The target is the PH domain of rat kinesin-like protein KIF1B.

Target sequence: VVSKKGYLHFKEPLSSNWAKHFVVVRRPYVFIYNSDKDPVERGIINLSTAQVEYSEDQQAMLKTPNTFAVCTKHRGVLLQALNDKDMNDWLYAFNPLLA

Starting binder: MNRRERRAEIVKTILQIPIIIMLIITVQQMVDKGEDVKQGEKNIKRLIKKLIRKIKKLIKLIKEDLAQ

Modelled complex:
Amino acid sequence: VVSKKGYLHFKEPLSSNWAKHFVVVRRPYVFIYNSDKDPVERGIINLSTAQVEYSEDQQAMLKTPNTFAVCTKHRGVLLQALNDKDMNDWLYAFNPLLA
Amino acid sequence: MNRRERRAEIVKTILQIPIIIMLIITVQQMVDKGEDVKQGEKNIKRLIKKLIRKIKKLIKLIKEDLAQ
Repeated sequence: VVSKKGYLHFKEPLSSNWAKHFVVVRRPYVFIYNSDKDPVERGIINLSTAQVEYSEDQQAMLKTPNTFAVCTKHRGVLLQALNDKDMNDWLYAFNPLLA
Repeated sequence: MNRRERRAEIVKTILQIPIIIMLIITVQQMVDKGEDVKQGEKNIKRLIKKLIRKIKKLIKLIKEDLAQ
């Protein structure tokens, strides 16, 4: 069952740019695609072994609203949602205990 | 803290470290571009202190876990 799908911006690790990716949350997995028309996922996150974090302090430091972090066993990733409601919906999809 | 709780805290602490490192990198990139340089340098110092605290916490937790 799909908990949420849509676009999120991902912070690129080697540049100041953010890249837009299509994201599908089908718990416990998050599938990441280059676009909603790409039939092959480019990344997978296992939410059962991931940590989701966010704070107002983090958003202030980055001067980017609606930003949260996800850490997997391999790396930390910064993601930005469209607006406040979109962010709350994504946080709930990633971890229902955050709602 | 019992063994189960300590091991869960170890995992949580391990997962927090890459997030702090990514934040440091991102704020450093902002400083390198000349964005909010003075506040950015303060933020980097604060993040480094937080990173050190997490590493020290992780070491303590691992030592305690090995002692059992």

All structures and outcomes here are computed predictions, and none has been checked by experiment.

## Candidate 1: P18T and N43L

P18T with N43L, compared with the starting binder, produces looser predicted binding. Originally, P18 in the binder's first helix rests on target C71, and N43 in its second helix meets target M61. The variant cannot be placed reliably, and neither change can be blamed alone. The starting binder remains the template, the best design so far.

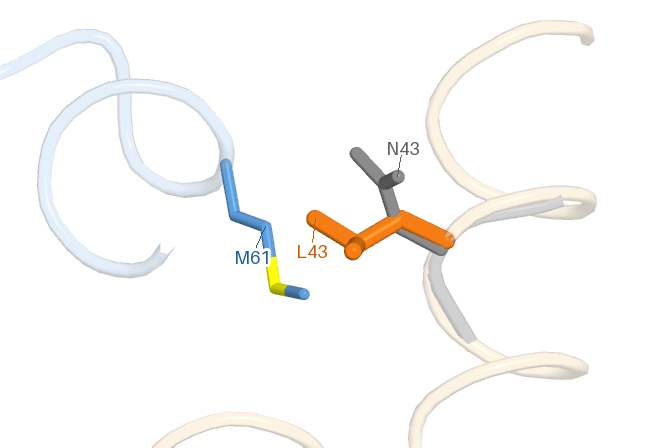
N43L near target M61, with the variant laid onto the template's pose (old side chain gray, new one orange, target residues blue). Throughout, dashed lines are the polar contacts of just the one model drawn; only those that persist from model to model count as bonds in the text.

## Candidate 2: M22Y and T26F

M22Y with T26F is a predicted loss for binding. In the template's first helix, M22 lies against target G76 and L78, and T26 against target K11, L62 and L78. Two aromatic rings may crowd this patch, though there is no dependable pose to confirm it.

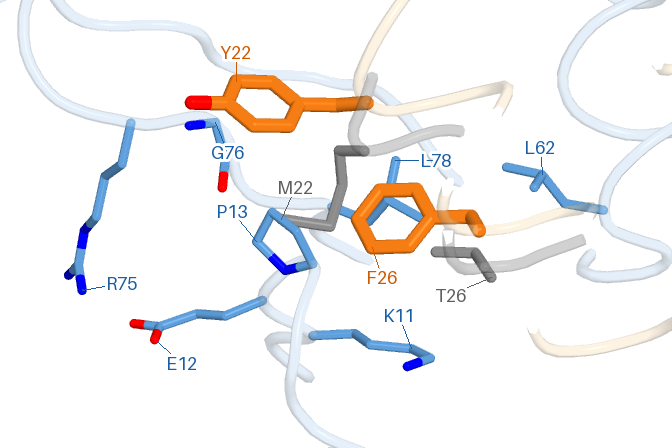
M22Y and T26F near target K11, L62, G76 and L78.

## Candidate 3: Q29K and N43Q

With Q29K and N43Q, modelled binding weakens sharply. Binder Q29, in the first helix, hydrogen-bonds to target K11 and the backbone of P13. Lysine cannot accept a hydrogen bond and may repel K11, while N43Q lengthens the side chain beside target M61. The variant's placement is uncertain, as is each change's share of the loss.

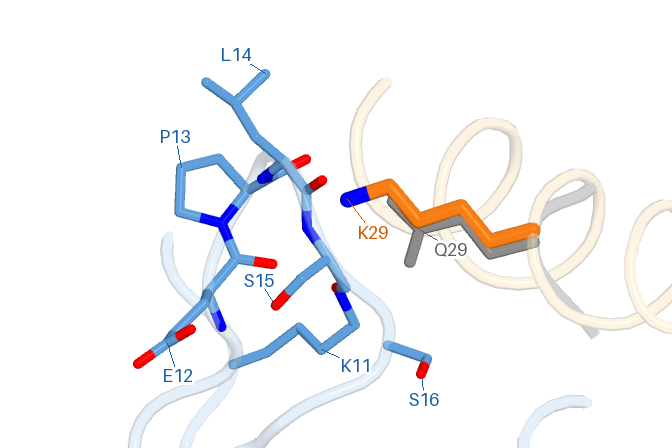
Q29K laid onto the template's pose, near target K11 and P13.

## Candidate 4: R46M and L47I

Together, R46M and L47I compromise predicted affinity for the target. In the second helix, R46 forms a salt bridge with target D57, and L47 touches target M61. Methionine removes the charge, and isoleucine moves a branch closer to the backbone. Either could matter, and no reliable pose emerges.

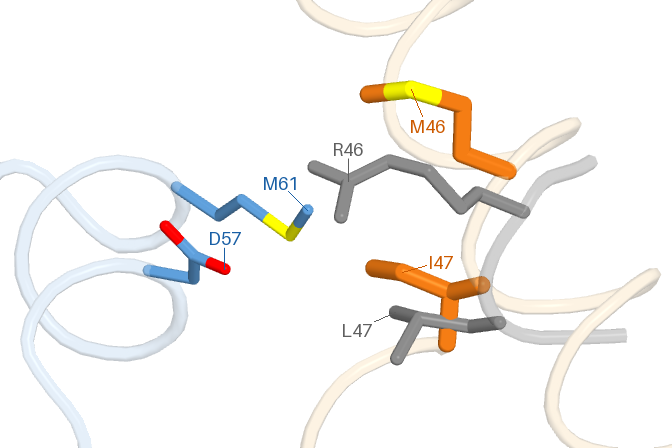
R46M and L47I beside target D57 and M61.

## Candidate 5: L23H

Predicted binding with L23H worsens greatly. In the first helix, L23 nestles among target Q58, L62 and L78. The variant has no trustworthy pose, but a flat, polar imidazole plausibly fits poorly against the two target leucines.

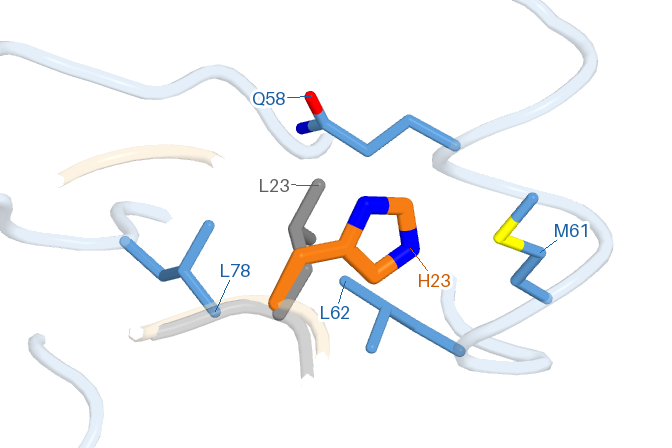
L23H overlaid on the template's pose, among target Q58, M61, L62 and L78.

## Candidate 6: Q29N

The Q29N variant is expected to bind the target worse. Asparagine keeps the amide but is one methylene shorter, so it may not reach both target K11 and the P13 backbone as glutamine does. Its own contacts cannot be assigned with confidence.

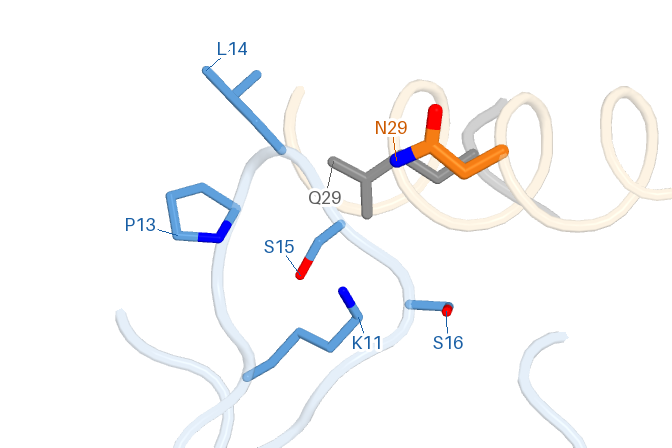
Q29N near target K11 and P13.

## Candidate 7: R46K

R46K in the binder, compared with the template, produces roughly equivalent predicted binding. The salt bridge to target D57 gives way to contact with target M61. Either that contact compensates or the bridge contributes little. The template keeps R46.

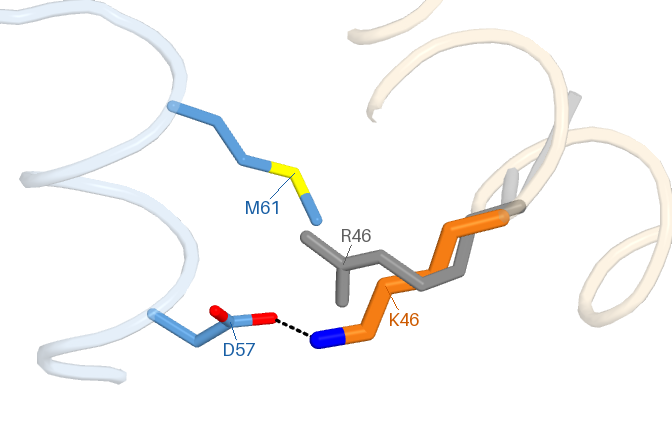
R46K with target D57 and M61.

## Candidate 8: L23Q and M30D

L23Q with M30D is a large predicted loss for binding. Both original first-helix residues touch target L62, and M30 also lies along target K63. Replacing them with an amide and a short acid probably strips nonpolar cover from L62, although the variant's position is unresolved.

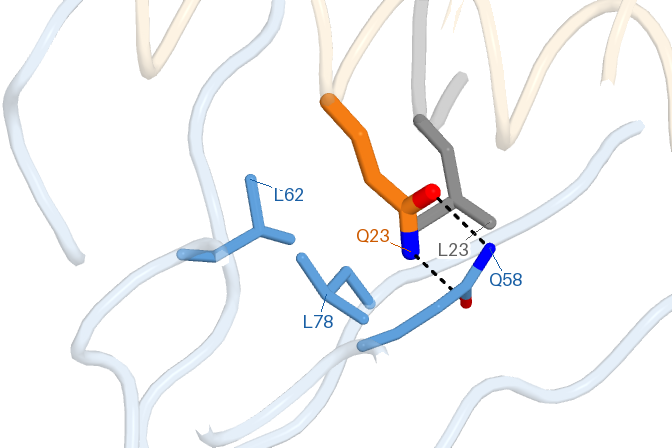
L23Q among target Q58, L62 and L78.

## Candidate 9: M22Y

With M22Y alone, computed binding weakens, so this change is unfavorable even without T26F. Flexible methionine fits against target G76 and L78, where a rigid phenol ring may be too bulky. No convincing pose is found for the tyrosine.

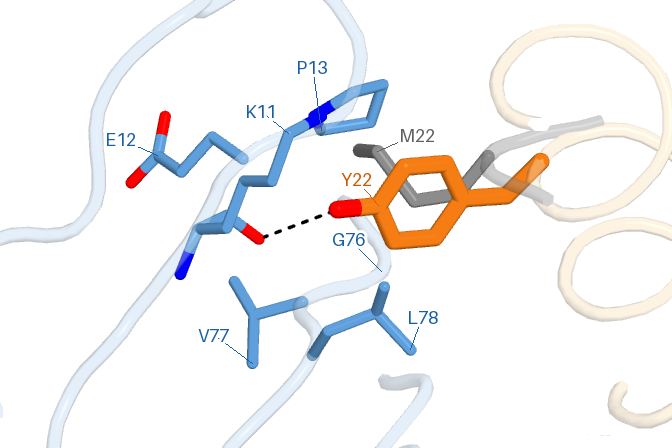
M22Y near target P13, G76, V77 and L78.

## Candidate 10: M22V and L23T

The M22V and L23T changes spare predicted affinity for the target. Valine retains contact with target G76 and L78. Threonine loses target L78 but still touches L62 and now hydrogen-bonds to Q58, while binder Q16 stops resting against target E53. Smaller branched residues thus seem tolerated as a pair, but neither is carried forward.

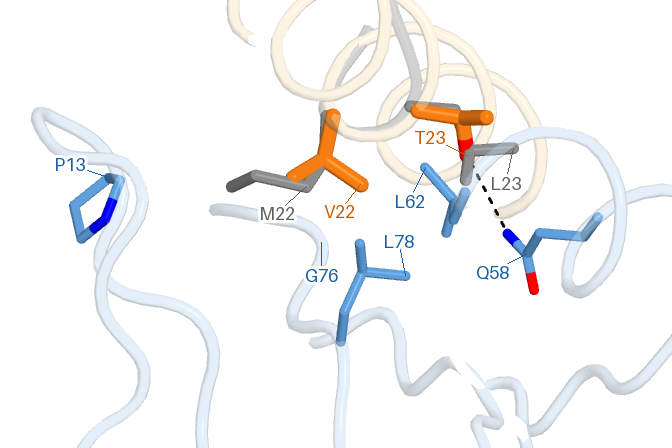
M22V and L23T with target Q58, L62, G76 and L78.

## Candidate 11: K12A

Predicted binding with K12A holds. Both lysine and alanine only graze target Q51 from the first helix. Elsewhere, binder P18 gains contact with target R75, while binder Q16 loses its hydrogen bond and packing with target E53. These shifts may offset each other, and the template stays unchanged.

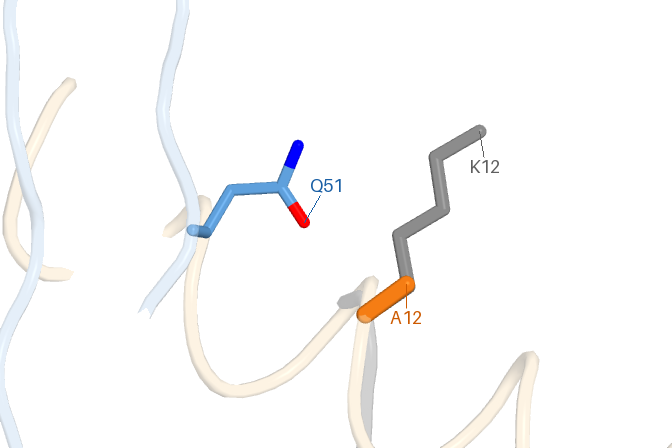
K12A beside target Q51.

## Candidate 12: L47I

The L47I variant is predicted to bind the target worse, even with binder R46 intact. Leucine leans on target M61, whereas the isoleucine variant has no settled pose. The two are isomers, so side-chain shape or helix preference is a likelier cause than hydrophobicity.

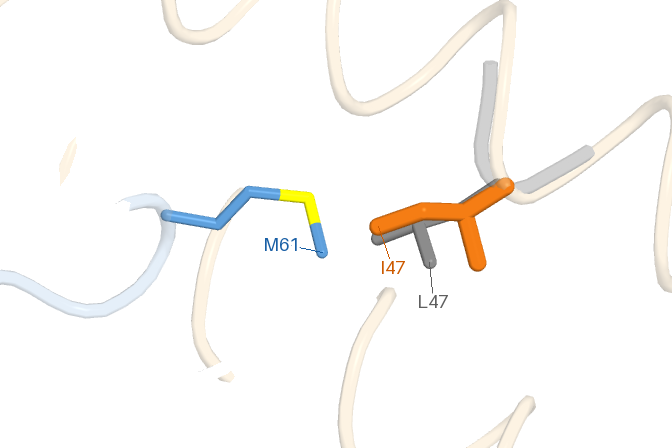
L47I beside target M61.

## Candidate 13: D36L and L47M

D36L with L47M, compared with the template, produces much looser predicted binding. D36, in the loop between the binder's helices, lies against target K63 and forms a salt bridge that leucine cannot make. L47M also reshapes a side chain facing target M61. The variant cannot be positioned reliably, and the two effects are not separated.

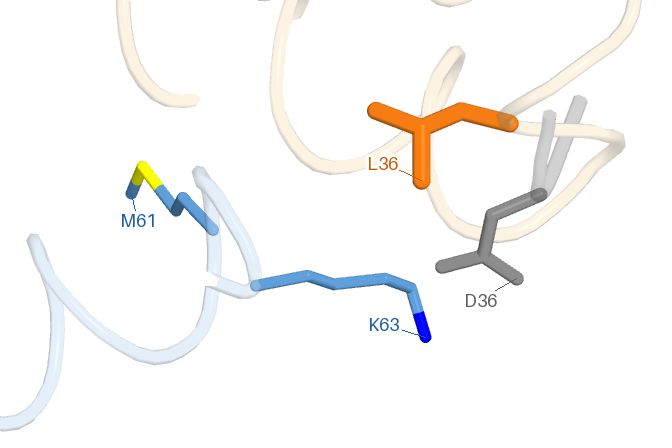
D36L laid onto the template's pose, near target M61 and K63.

## Candidate 14: E41K

E41K is predicted to be binding-neutral. Neither residue makes lasting contact with the target from this second-helix position, which probably explains why charge reversal is tolerated. Binder K33 loses its hydrogen bond to target S16 at no evident cost. The change is not kept.

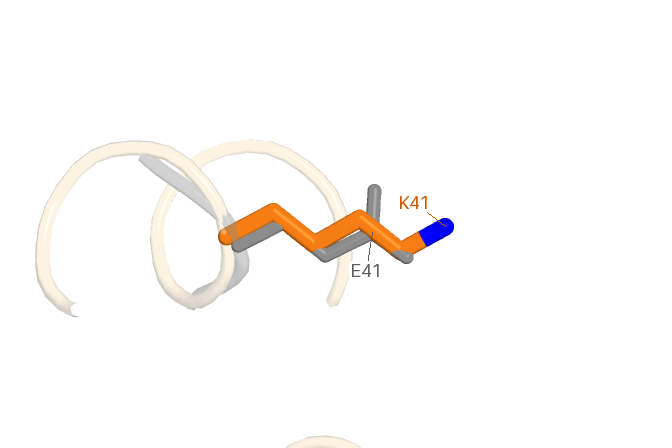
E41K, with no target residue close enough to draw.

## Candidate 15: Q29A

With Q29A, modelled binding weakens. A methyl group cannot make glutamine's hydrogen bonds to target K11 and the P13 backbone, and the pose becomes uncertain. Together with Q29N, this suggests that the site needs both the amide and its reach.

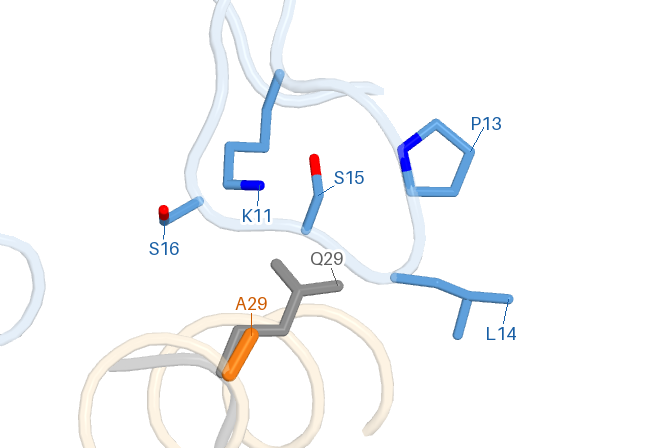
Q29A near target K11 and P13.

## Candidate 16: T26V

The T26V change boosts predicted affinity for the target and enters the template. Valine keeps contact with target K11 and L62, though not L78. Binder M22 and I25 now reach target P13, while binder L15 loses target C71 and binder K33 loses target S16. Swapping a hydroxyl for a methyl probably suits these largely nonpolar surroundings while adding little bulk.

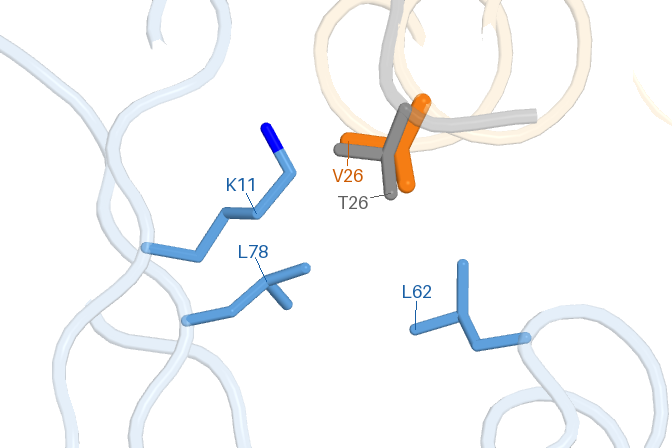
T26V among target K11, L62 and L78.

## Candidate 17: M30Q

Predicted binding with M30Q improves over the T26V template, and the change is kept. Methionine lies against target L62 and K63; glutamine retains the K63 contact and hydrogen-bonds to the L62 backbone. Binder I25 also gains target L14, and binder V27 gains target M61. An amide of similar length seems to preserve packing while satisfying the target loop's backbone.

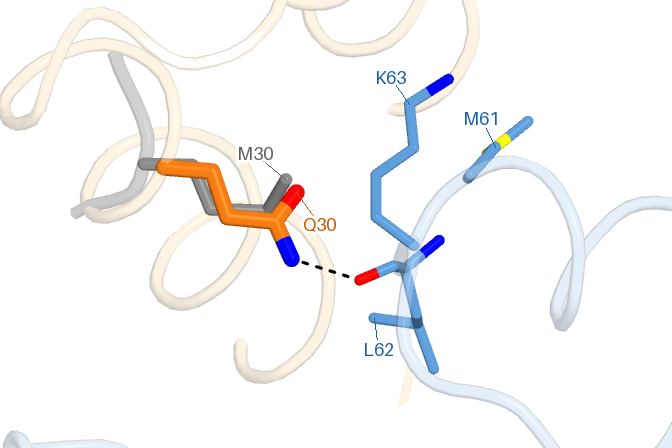
M30Q beside target M61, L62 and K63.

## Candidate 18: P18R and N43D

The variant adding P18R and N43D is expected to bind better, and becomes the template. Arginine keeps proline's contact with target C71 and adds hydrogen bonds to the backbone of target T72 and K73. D43 touches target M61, as asparagine does. Binder Q30 shifts its hydrogen bonding from the backbone of target L62 to that of M61 and K63, while binder V26 and V27 lose target L62 and M61, respectively. Arginine's new bonds are a plausible source of the gain, but neither change is tested alone.

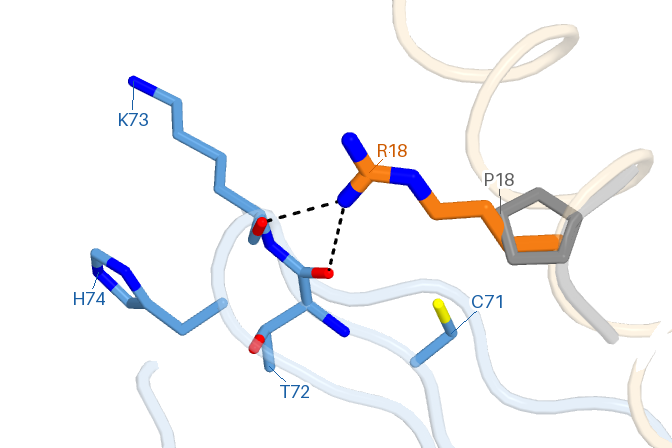
P18R near target C71, T72, K73 and H74.

## What the target wants

The best design carries P18R, T26V, M30Q and N43D, and is predicted to bind far better than the start, with a confidently modelled interface.

Final binder: MNRRERRAEIVKTILQIRIIIMLIIVVQQQVDKGEDVKQGEKDIKRLIKKLIRKIKKLIKLIKEDLAQ

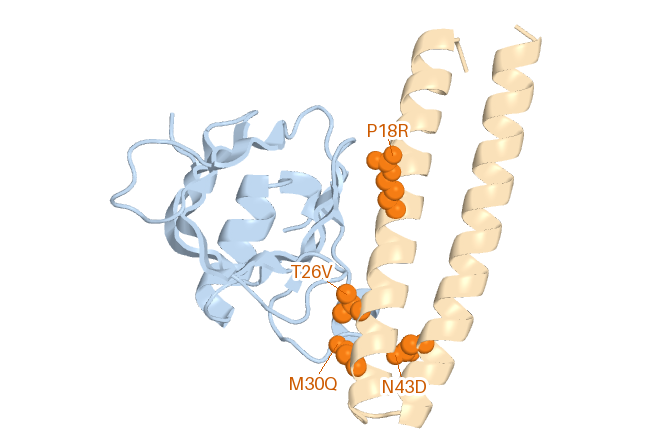
The final complex, with the target pale blue, the binder pale orange and side chains that differ from the start as orange spheres.

The predictions favor an aliphatic face on the binder's first helix. L15, I19, M22, L23, I25 and V26 cover the target's strands around Q51, A69, C71 and L78, and its loops at P13 and L62. Position 26 does better with valine than threonine. Methionine and leucine suit positions 22 and 23, with valine and threonine tolerated together.

Around that face, the predictions favor long polar side chains that reach the target's backbone: glutamine at 29 and 30, and arginine at 18, whose gain is seen only alongside D43. The binder's loop and second helix add L47 against target M61, D36 paired with target K63, and R46 and K50 paired with target D57. Lysine serves about as well at 46, and positions 12 and 41 tolerate the changes tried.

The changes to avoid, according to the predictions, are tyrosine at 22, histidine at 23, shorter side chains at 29 and isoleucine at 47. Q29K, L23Q, M30D and D36L also warrant caution, though their large losses are seen only in paired changes.